The target is a bacterial HAD family hydrolase, a member of a large enzyme superfamily. The site poses a mixed chemical problem. Its helices and loops display greasy and aromatic residues (F33, F37, F39, W52, F67, W79) beside a strongly basic rim (R66, R82, K86, R87, R90), with acidic E72 nearby. A binder must cover the first group with nonpolar side chains and answer the charges of the others. The structures here are models, and every effect on binding comes from a computed interface score, not from an experiment.

Target sequence: MPLDLSRIRALCFDVDGTLSDTDDLYAGQAARFLPRFLFRDPQRAARRLVMWIESPGNALMGIPDRFGLDDELAALVNWMNRHRKKRWKRYLLVPGVDAMLARLHGRYPMAVVSARDEDGTRAFLDRFNLTRYFDVIVAALTAEHTKPYPDPVIYAAEKMGVAPESCLMIGDTTVDIRAGRSAGAQTAGVLCGFGEEEELRRAGADLILKSTTDVEAALGG

The starting binder is an 84-residue minibinder with three helices. Its F72 packs among target residues A30, L34, A46, L49 and V50, while its D34 pairs with target R82 and its K48 with target E72. This is the first current lead.

Starting binder sequence: SEELRRAIEVFKEPARGLEAFTREFLANPDLSDDNRDFARNVLRMTRKMIAFLEERDDVTMDDVVQATQLLFINMYLVEEEASQ

The two are predicted to dock like this:
Amino acid sequence: MPLDLSRIRALCFDVDGTLSDTDDLYAGQAARFLPRFLFRDPQRAARRLVMWIESPGNALMGIPDRFGLDDELAALVNWMNRHRKKRWKRYLLVPGVDAMLARLHGRYPMAVVSARDEDGTRAFLDRFNLTRYFDVIVAALTAEHTKPYPDPVIYAAEKMGVAPESCLMIGDTTVDIRAGRSAGAQTAGVLCGFGEEEELRRAGADLILKSTTDVEAALGG
Amino acid sequence: SEELRRAIEVFKEPARGLEAFTREFLANPDLSDDNRDFARNVLRMTRKMIAFLEERDDVTMDDVVQATQLLFINMYLVEEEASQ
């Protein structure tokens, strides 16, 4: 379905897998540990696992209780959350996003809608000198509920002075698509991050793009 | 089944490697208490997965896939932390 460009007055961007990228060299080297007879595409599987590790809400992959690991998994998730800031050193910028944001700056009010805590979100934006492009930063505790609830998109819209229906929510996971749709926003799913095309379409993405940088062309160049 | 037994064997080799690497990581006297608990937790998870795959009669290929995914996650985290 095409976007209704006449309705779009503001942009909301996810961070992980949308603005930030995983070090593909490391994920590729780690893919050697995933046997091909278990994983049809070991490179893709390794990339998804690395992105899962780096994303808030690390329970996206259901690990069965058959191993008796409930306590160990909880402890692991808690340890990962305490060490999240340290892991920001490994993040890269999706190629071309900085230039895209610079060209869009002044044409649209823009917000970040992230499931990460505020300090982690700001640390990423500051590291790549992106903070100046965003009128609003919505982190995990900024709104009453986080993604996939509509609250953070509604909050961002309010702060930008637009109706939520006038926002385009851009993200790489079904969580982003659901949050945007529930707020009444249009949605663009990007394939440069975690989510796969079919699941993003099933979640109701209005547009699917290969990369976040394709958003500019979709908005009419 | 022969395919399942092979999958378990393929899992066990890197699992033992992770255990050895994690024990070497634990031998560092300068580890924080937080990282010691993390490393011990990795060892417990790995041992429980190996025991499950070796001792039960109802192991499925899905169990091996999920154990391999968790092994990969733990290997990634320990290697990253050791490189600090």
């Amino acid at each position: 379905m095409p976007l209704d460009l006449s309705r779009i007055r503001a942009l909301c961007f996810d961070v992980d897998g949308t603005l930030s990228d995983t070090d593909d060299l490391y994920a590729g080297q780690a893919a050697r540990f995933l046997p091909r007879f278990l994983f049809r595409d070991p490179q893709r599987a390794a990339r998804r696992l690395v992105m899962w590790i780096e994303s808030p809400g690390n329970a996206l992959m259901g690990i069965p209780d058959r191993f008796g690991l409930d306590d160990e998994l909880a402890a692991l998730v808690n340890w990962m959350n305490r060490h999240r800031k340290k892991r920001w050193k490994r993040y890269l910028l999706v190629p071309g996003v900085d230039a895209m944001l610079a060209r869009l700056h002044g044409r649209y009010p823009m917000a970040v809608v992230s499931a990460r805590d505020e300090d982690g979100t700001r640390a990423f934006l500051d590291r790549f000198n992106l903070t100046r492009y965003f009128d609003v930063i919505v982190a995990a505790l900024t709104a009453e509920h986080t993604k996939p609830y509509p609250d953070p998109v509604i909050y961002a819209a309010e702060k930008m002075g637009v109706a939520p229906e006038s926002c385009l929510m851009i993200g790489d996971t079904t969580v982003d698509i659901r949050a945007g749709r529930s707020a009444g926003a249009q949605t663009a799913g990007v394939l440069c991050g975690f989510g796969e095309e079919e699941e993003l379409r099933r979640a109701g993405a209005d547009l699917i793009l290969k990369s976040t940088t394709d958003v500019e062309a979709a908005l009419g160049g | 089944s022969e395919e399942l037994r092979r999958a378990i064997e393929v899992f066990k080799e890197p699992a033992r490697g992770l255990e050895a690497f994690t024990r070497e990581f634990l031998a560092n006297p300068d580890l924080s208490d937080d990282n010691r608990d993390f490393a011990r937790n990795v060892l417990r998870m790995t041992r429980k997965m190996i025991a499950f795959l070796e001792e039960r009669d109802d192991v499925t290929m899905d169990d091996v896939v999920q154990a391999t995914q968790l092994l990969f996650i733990n290997m990634y985290l320990v290697e990253e932390e050791a490189s600090q």

Q: The first mutant carries P14K and A67F. On helix 1, P14 has no steady contact with the target; on helix 3, A67 packs against target F67. Is this mutant predicted to be a stronger or weaker binder than the current lead?

A: Stronger, by the prediction, so it becomes the current lead. K14 now packs on target F33, and the binder's new F67 packs on the target's own F67. A larger aromatic surface facing an aromatic residue probably helps, but the two mutations come together and cannot be credited separately.

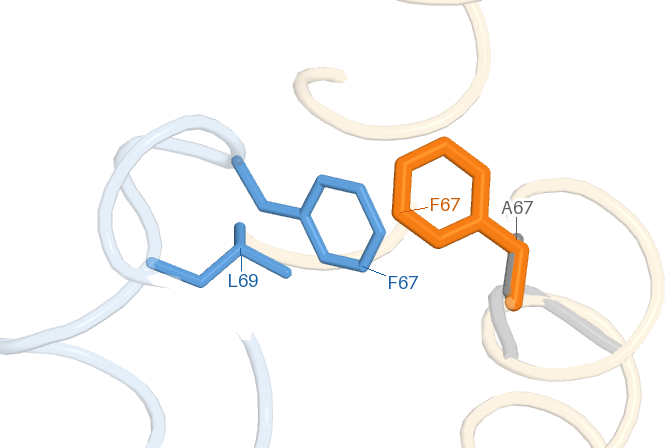
Close-up of A67F near target F67 and L69, with the old side chain gray, the new one orange and the target's residues blue. The close-ups each come from a single predicted structure, whose polar contacts are dashed; the text counts only contacts that most of the models share.

Q: The next mutant combines N35D and T60Q. N35, on helix 2, hydrogen-bonds to target W79, and T60, in the loop before helix 3, only grazes target R66. Is predicted binding preserved, improved or reduced?

A: Preserved, so the current lead stays. D35 keeps the hydrogen bond to W79, and Q60 still only grazes R66. Asparagine and aspartate are similar in size and both can hydrogen-bond, which likely explains the even result.

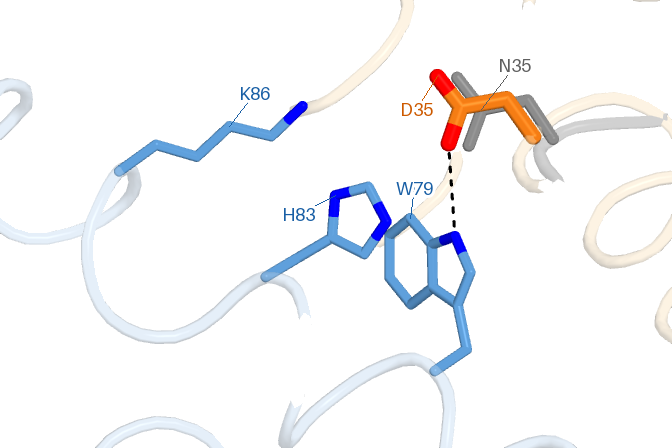
Close-up of N35D with target W79, H83 and K86.

Q: Now F67E and I73M, both on helix 3. The binder's F67 packs on target F67, and I73 sits against target L49, W52 and I53. Do these mutations weaken the predicted interaction between binder and target?

A: Yes, they are predicted to weaken it severely, and the mutant is dropped. The model no longer places the binder reliably, so no new contacts can be read. A negative charge in place of an aromatic ring facing F67 is a plausible cause, but I73M is present too, and its share is unknown.

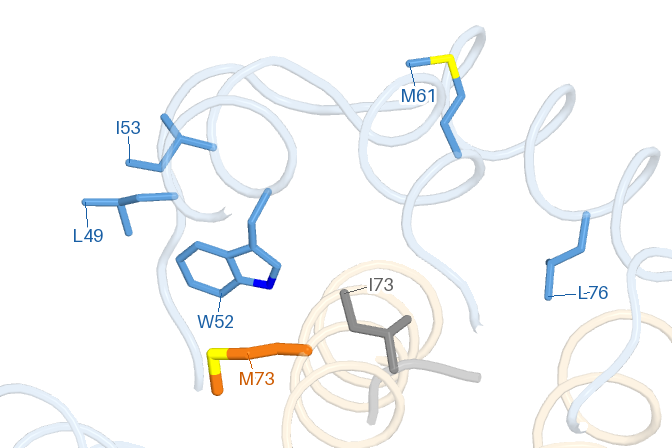
Close-up of I73M with target L49, W52, I53, M61 and L76.

Q: This mutant has F38L on helix 2 and V65A on helix 3. F38 packs on target L76 and W79; V65 packs on target L38 and F39. True or false: it is predicted to bind the target less tightly than the current lead does.

A: False; predicted binding is roughly equal, and the lead is unchanged. L38 of the binder keeps W79 but loses L76, while A65 still reaches both of its partners. Both replacements remain nonpolar, which probably suits these greasy neighbors.

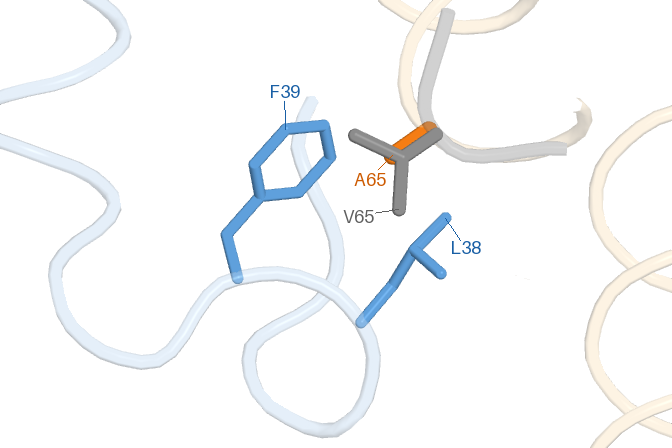
Close-up of V65A with target L38 and F39.

Q: V65A returns, now with L77H. V65 again covers target L38 and F39, and L77, further along helix 3, packs on target W79 and M80. If it isn't too much trouble, could you say whether this pair is likely to hurt the interaction with the target?

A: No, the interaction is predicted to stay about the same, and the pair is not carried forward. A65 keeps its contacts, and H77 holds W79 and M80 while also touching I53. Histidine's flat ring can still pack on nonpolar and aromatic surfaces, which may be why it is tolerated.

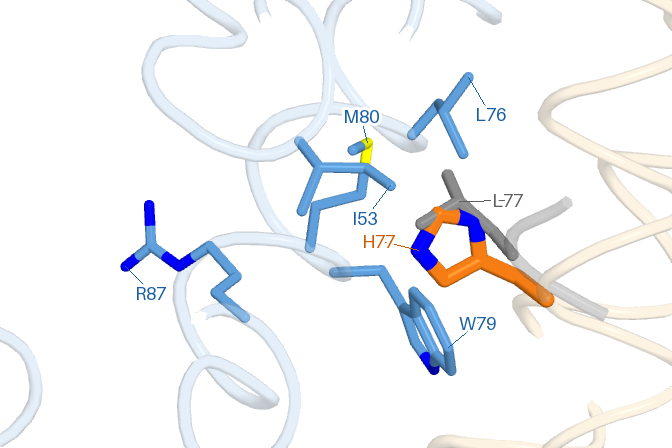
Close-up of L77H with target I53, L76, W79, M80 and R87.

Q: Next come V64L and M75W on helix 3. V64 hardly meets target L38, whereas M75 packs on target A30 and F33. Does this mutant have reduced predicted affinity for the target?

A: No, affinity is predicted to hold steady, and the current lead remains. W75 rests on the same A30 and F33, and L64 still hardly meets L38. The bulkier ring gains no new partner, which may be why it brings no benefit.

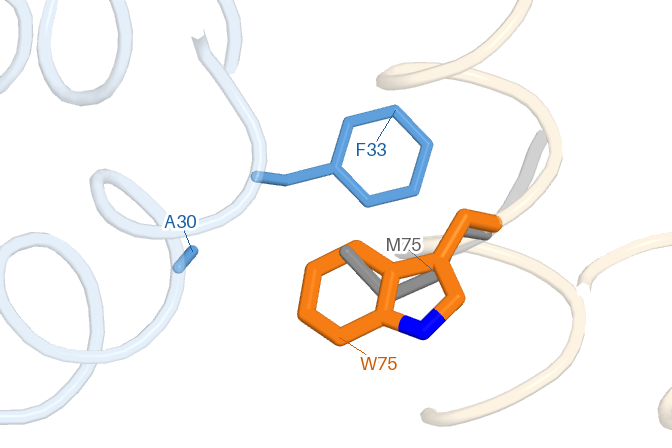
Close-up of M75W with target A30 and F33.

Q: Consider M45I and F67M. M45, on helix 2, packs on target L69, E72 and L73; the binder's F67 packs on target F67. Is the mutant predicted to be stronger or weaker than the current lead?

A: Neither; it is predicted to be about on par, so the lead stands. I45 keeps only E72, while M67 still covers target F67. Methionine is nonpolar and sizeable, so it can plausibly stand in for phenylalanine here.

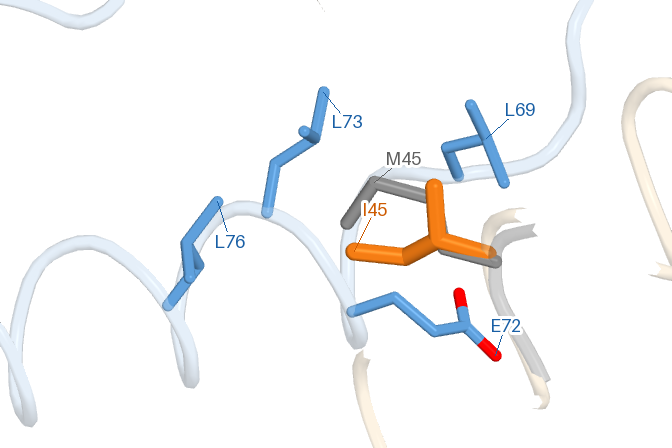
Close-up of M45I with target L69, E72, L73 and L76.

Q: This mutant pairs E3P on helix 1 with F52Q on helix 2. E3 has only a marginal contact with target F37, and F52 packs on target R66 and F67. Following these mutations, is predicted binding preserved, improved or reduced?

A: Preserved, and the current lead is kept. P3 remains marginal. Q52 still packs on F67, and its side chain hydrogen-bonds to that residue's backbone, though its packing on R66 is gone. The new polar contact may offset the lost aromatic surface.

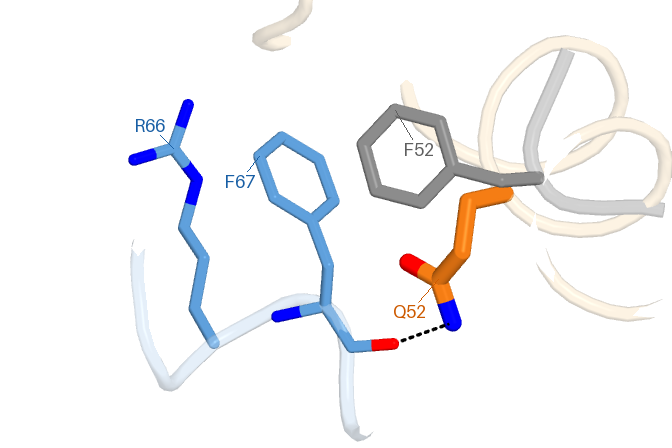
Close-up of F52Q with target R66 and F67.

Q: F38Y and E79R come next. F38 packs on target L76 and W79, while E79, on helix 3, has no steady contact with the target. Does this mutant weaken the predicted interaction?

A: No, the interaction is predicted to be essentially unaffected, and neither mutation is adopted. Y38 touches the same two residues, and R79 finds no steady partner. Tyrosine keeps the aromatic ring, a likely reason the packing survives.

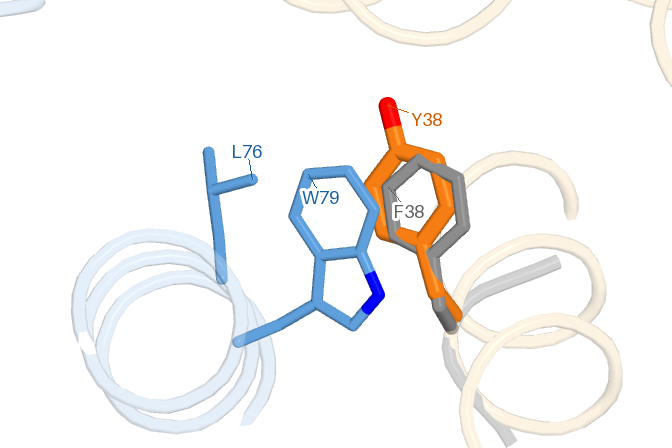
Close-up of F38Y with target L76 and W79.

Q: Here M45V joins M61E. M45 packs on target L69, E72 and L73, and M61, at the start of helix 3, packs on target L38. True or false: the mutant is predicted to bind less tightly than the current lead.

A: False; the two are predicted to be roughly equal, and the lead does not change. V45 retains only E72, and E61 still packs on L38. The contacts do not fully explain why a charged residue costs so little beside a leucine.

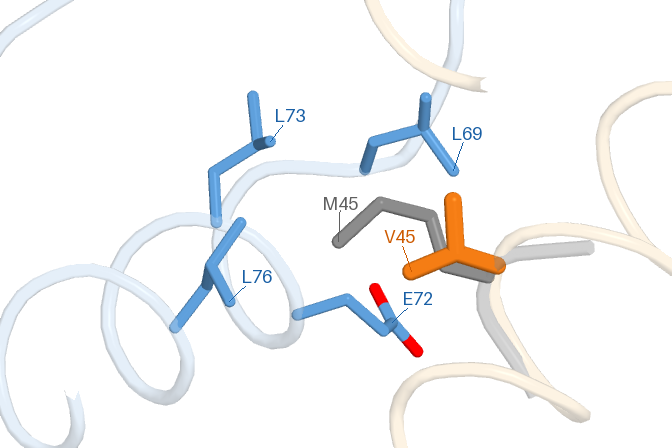
Close-up of M45V with target L69, E72, L73 and L76.

Q: Now M49I on helix 2, with T60D in the loop. M49 just brushes target L69, and T60 does little more with target R66. Could you kindly say whether this mutant is likely to hurt the interaction with the target?

A: No, it is predicted to leave the interaction much as it was, so the current lead continues. I49 now packs on L69, but D60 has no steady contact. The small nonpolar gain is apparently not enough to matter.

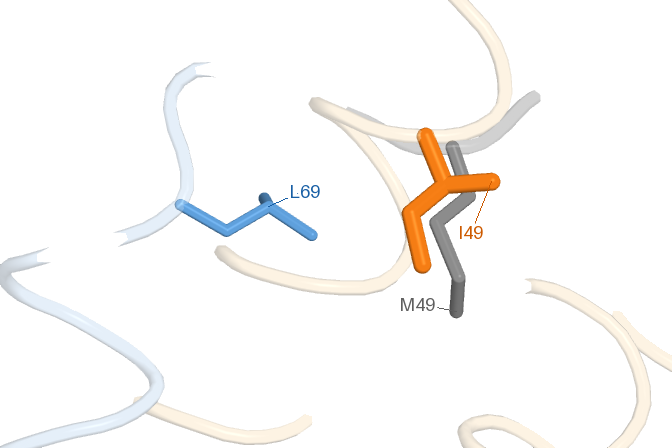
Close-up of M49I with target L69.

Q: This mutant carries K14R and M45I. K14 packs on target F33, and M45 covers target L69, E72 and L73. Does it have lower predicted affinity than the current lead?

A: No, affinity is predicted to be steady, and the lead is retained. R14 packs on R32 and F33, and its side chain hydrogen-bonds to the backbone of R32; I45 keeps only E72. Arginine and lysine are both long and positively charged, so one can plausibly replace the other.

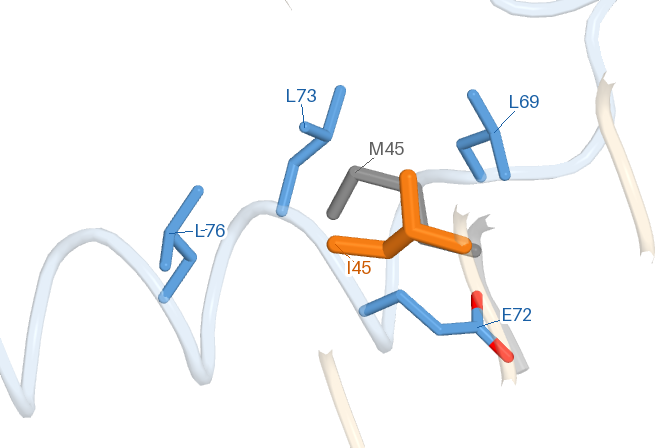
Close-up of M45I with target L69, E72, L73 and L76.

Q: M49I appears again, this time with M61R. M49 just brushes target L69, and M61 packs on target L38. Is the mutant a stronger or weaker predicted binder than the current lead?

A: Neither; the prediction puts them about level, and the lead stays. I49 packs on L69. R61 stays on L38, and its side chain hydrogen-bonds to the backbone of F37, but elsewhere the binder's D58 loses its salt bridge to target R66. These changes may roughly cancel.

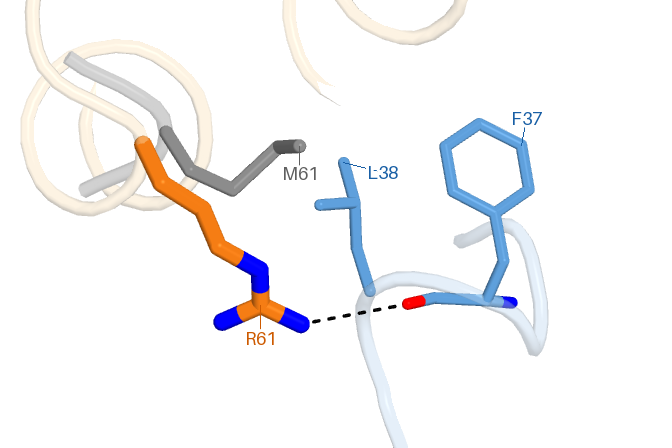
Close-up of M61R with target F37 and L38.

Q: Q66I and E79A are both on helix 3. Q66 packs on target F67, and E79 has no steady contact. Is predicted binding preserved, improved or reduced?

A: Preserved, so nothing is carried forward. I66 still packs on F67, and A79 touches nothing steadily. Swapping a polar residue for a nonpolar one adds no partner here, which fits the flat result.

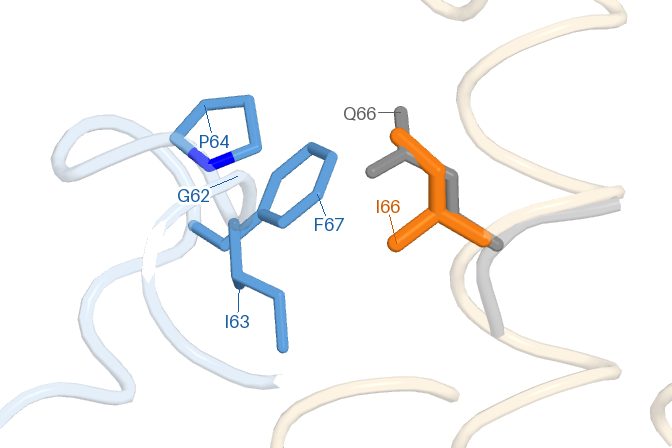
Close-up of Q66I with target G62, I63, P64 and F67.

Q: E80K and S83A lie near the end of helix 3. E80 packs on target R87 and R90 and forms a salt bridge with R90, but it also sits close to target E54, a like charge. S83 barely meets R90. Do these mutations weaken the predicted interaction?

A: No, the interaction is predicted to tighten, and this mutant becomes the current lead. K80 and A83 both pack on target Y26, and the binder's F72 and Y76 gain A31 and A27. Better cover of Y26 may outweigh the lost salt bridge, though the pair is not separated.

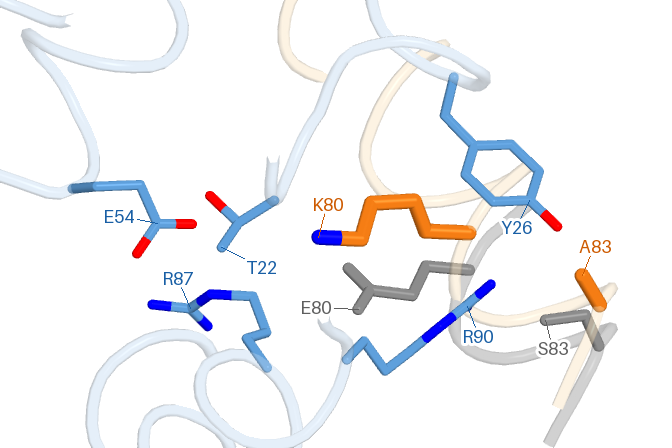
Close-up of E80K and S83A with target T22, Y26, E54, R87 and R90.

That last mutant is the overall best. It carries P14K, A67F, E80K and S83A, and is predicted to bind far better than the starting design.

Final binder sequence: SEELRRAIEVFKEKARGLEAFTREFLANPDLSDDNRDFARNVLRMTRKMIAFLEERDDVTMDDVVQFTQLLFINMYLVEKEAAQ

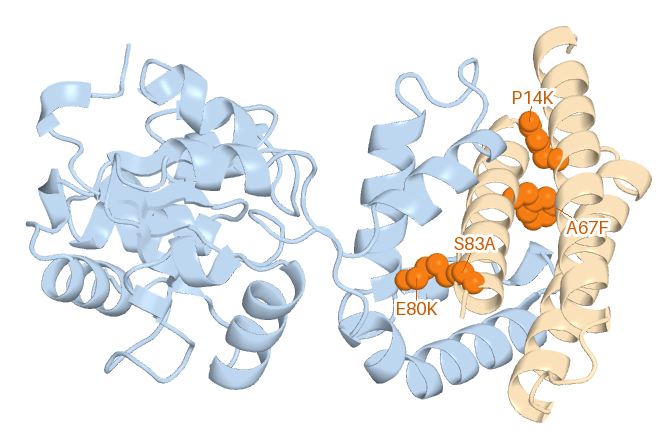
The whole final complex, with the target pale blue, the binder pale orange and the side chains that differ from the start as orange spheres.

What does this target want from a binder? The predictions favor a nonpolar helix 3. Position 67 should offer a sizeable nonpolar side chain to target F67: phenylalanine appears in the best design and methionine holds level, while glutamate appears only in the mutant that collapses, alongside I73M. F72 and I73 fill the greasy surface around target L49, V50, W52 and I53; F72 is never varied, and I73 never alone, so keeping both is the cautious choice. Near target Y26, lysine at 80 and alanine at 83 are favored as a pair.

On helix 1, a long basic residue at 14 suits the surface around target F33. On helix 2, position 38 accepts phenylalanine, tyrosine or leucine against target W79, and position 35 accepts asparagine or aspartate. Positions 45, 49, 61, 65 and 66 tolerate the changes tried, so they offer freedom more than gain.

Around the rim, opposite charges make sense: D34 faces target R82, D63 faces R66, E81 faces K86, and K48 faces E72. None of these four is tested by mutation. A salt bridge is not decisive by itself, since the best design gives up the one from E80 to R90. The clearest thing to avoid is placing a negative charge against target F67, with the caution that its effect is never isolated.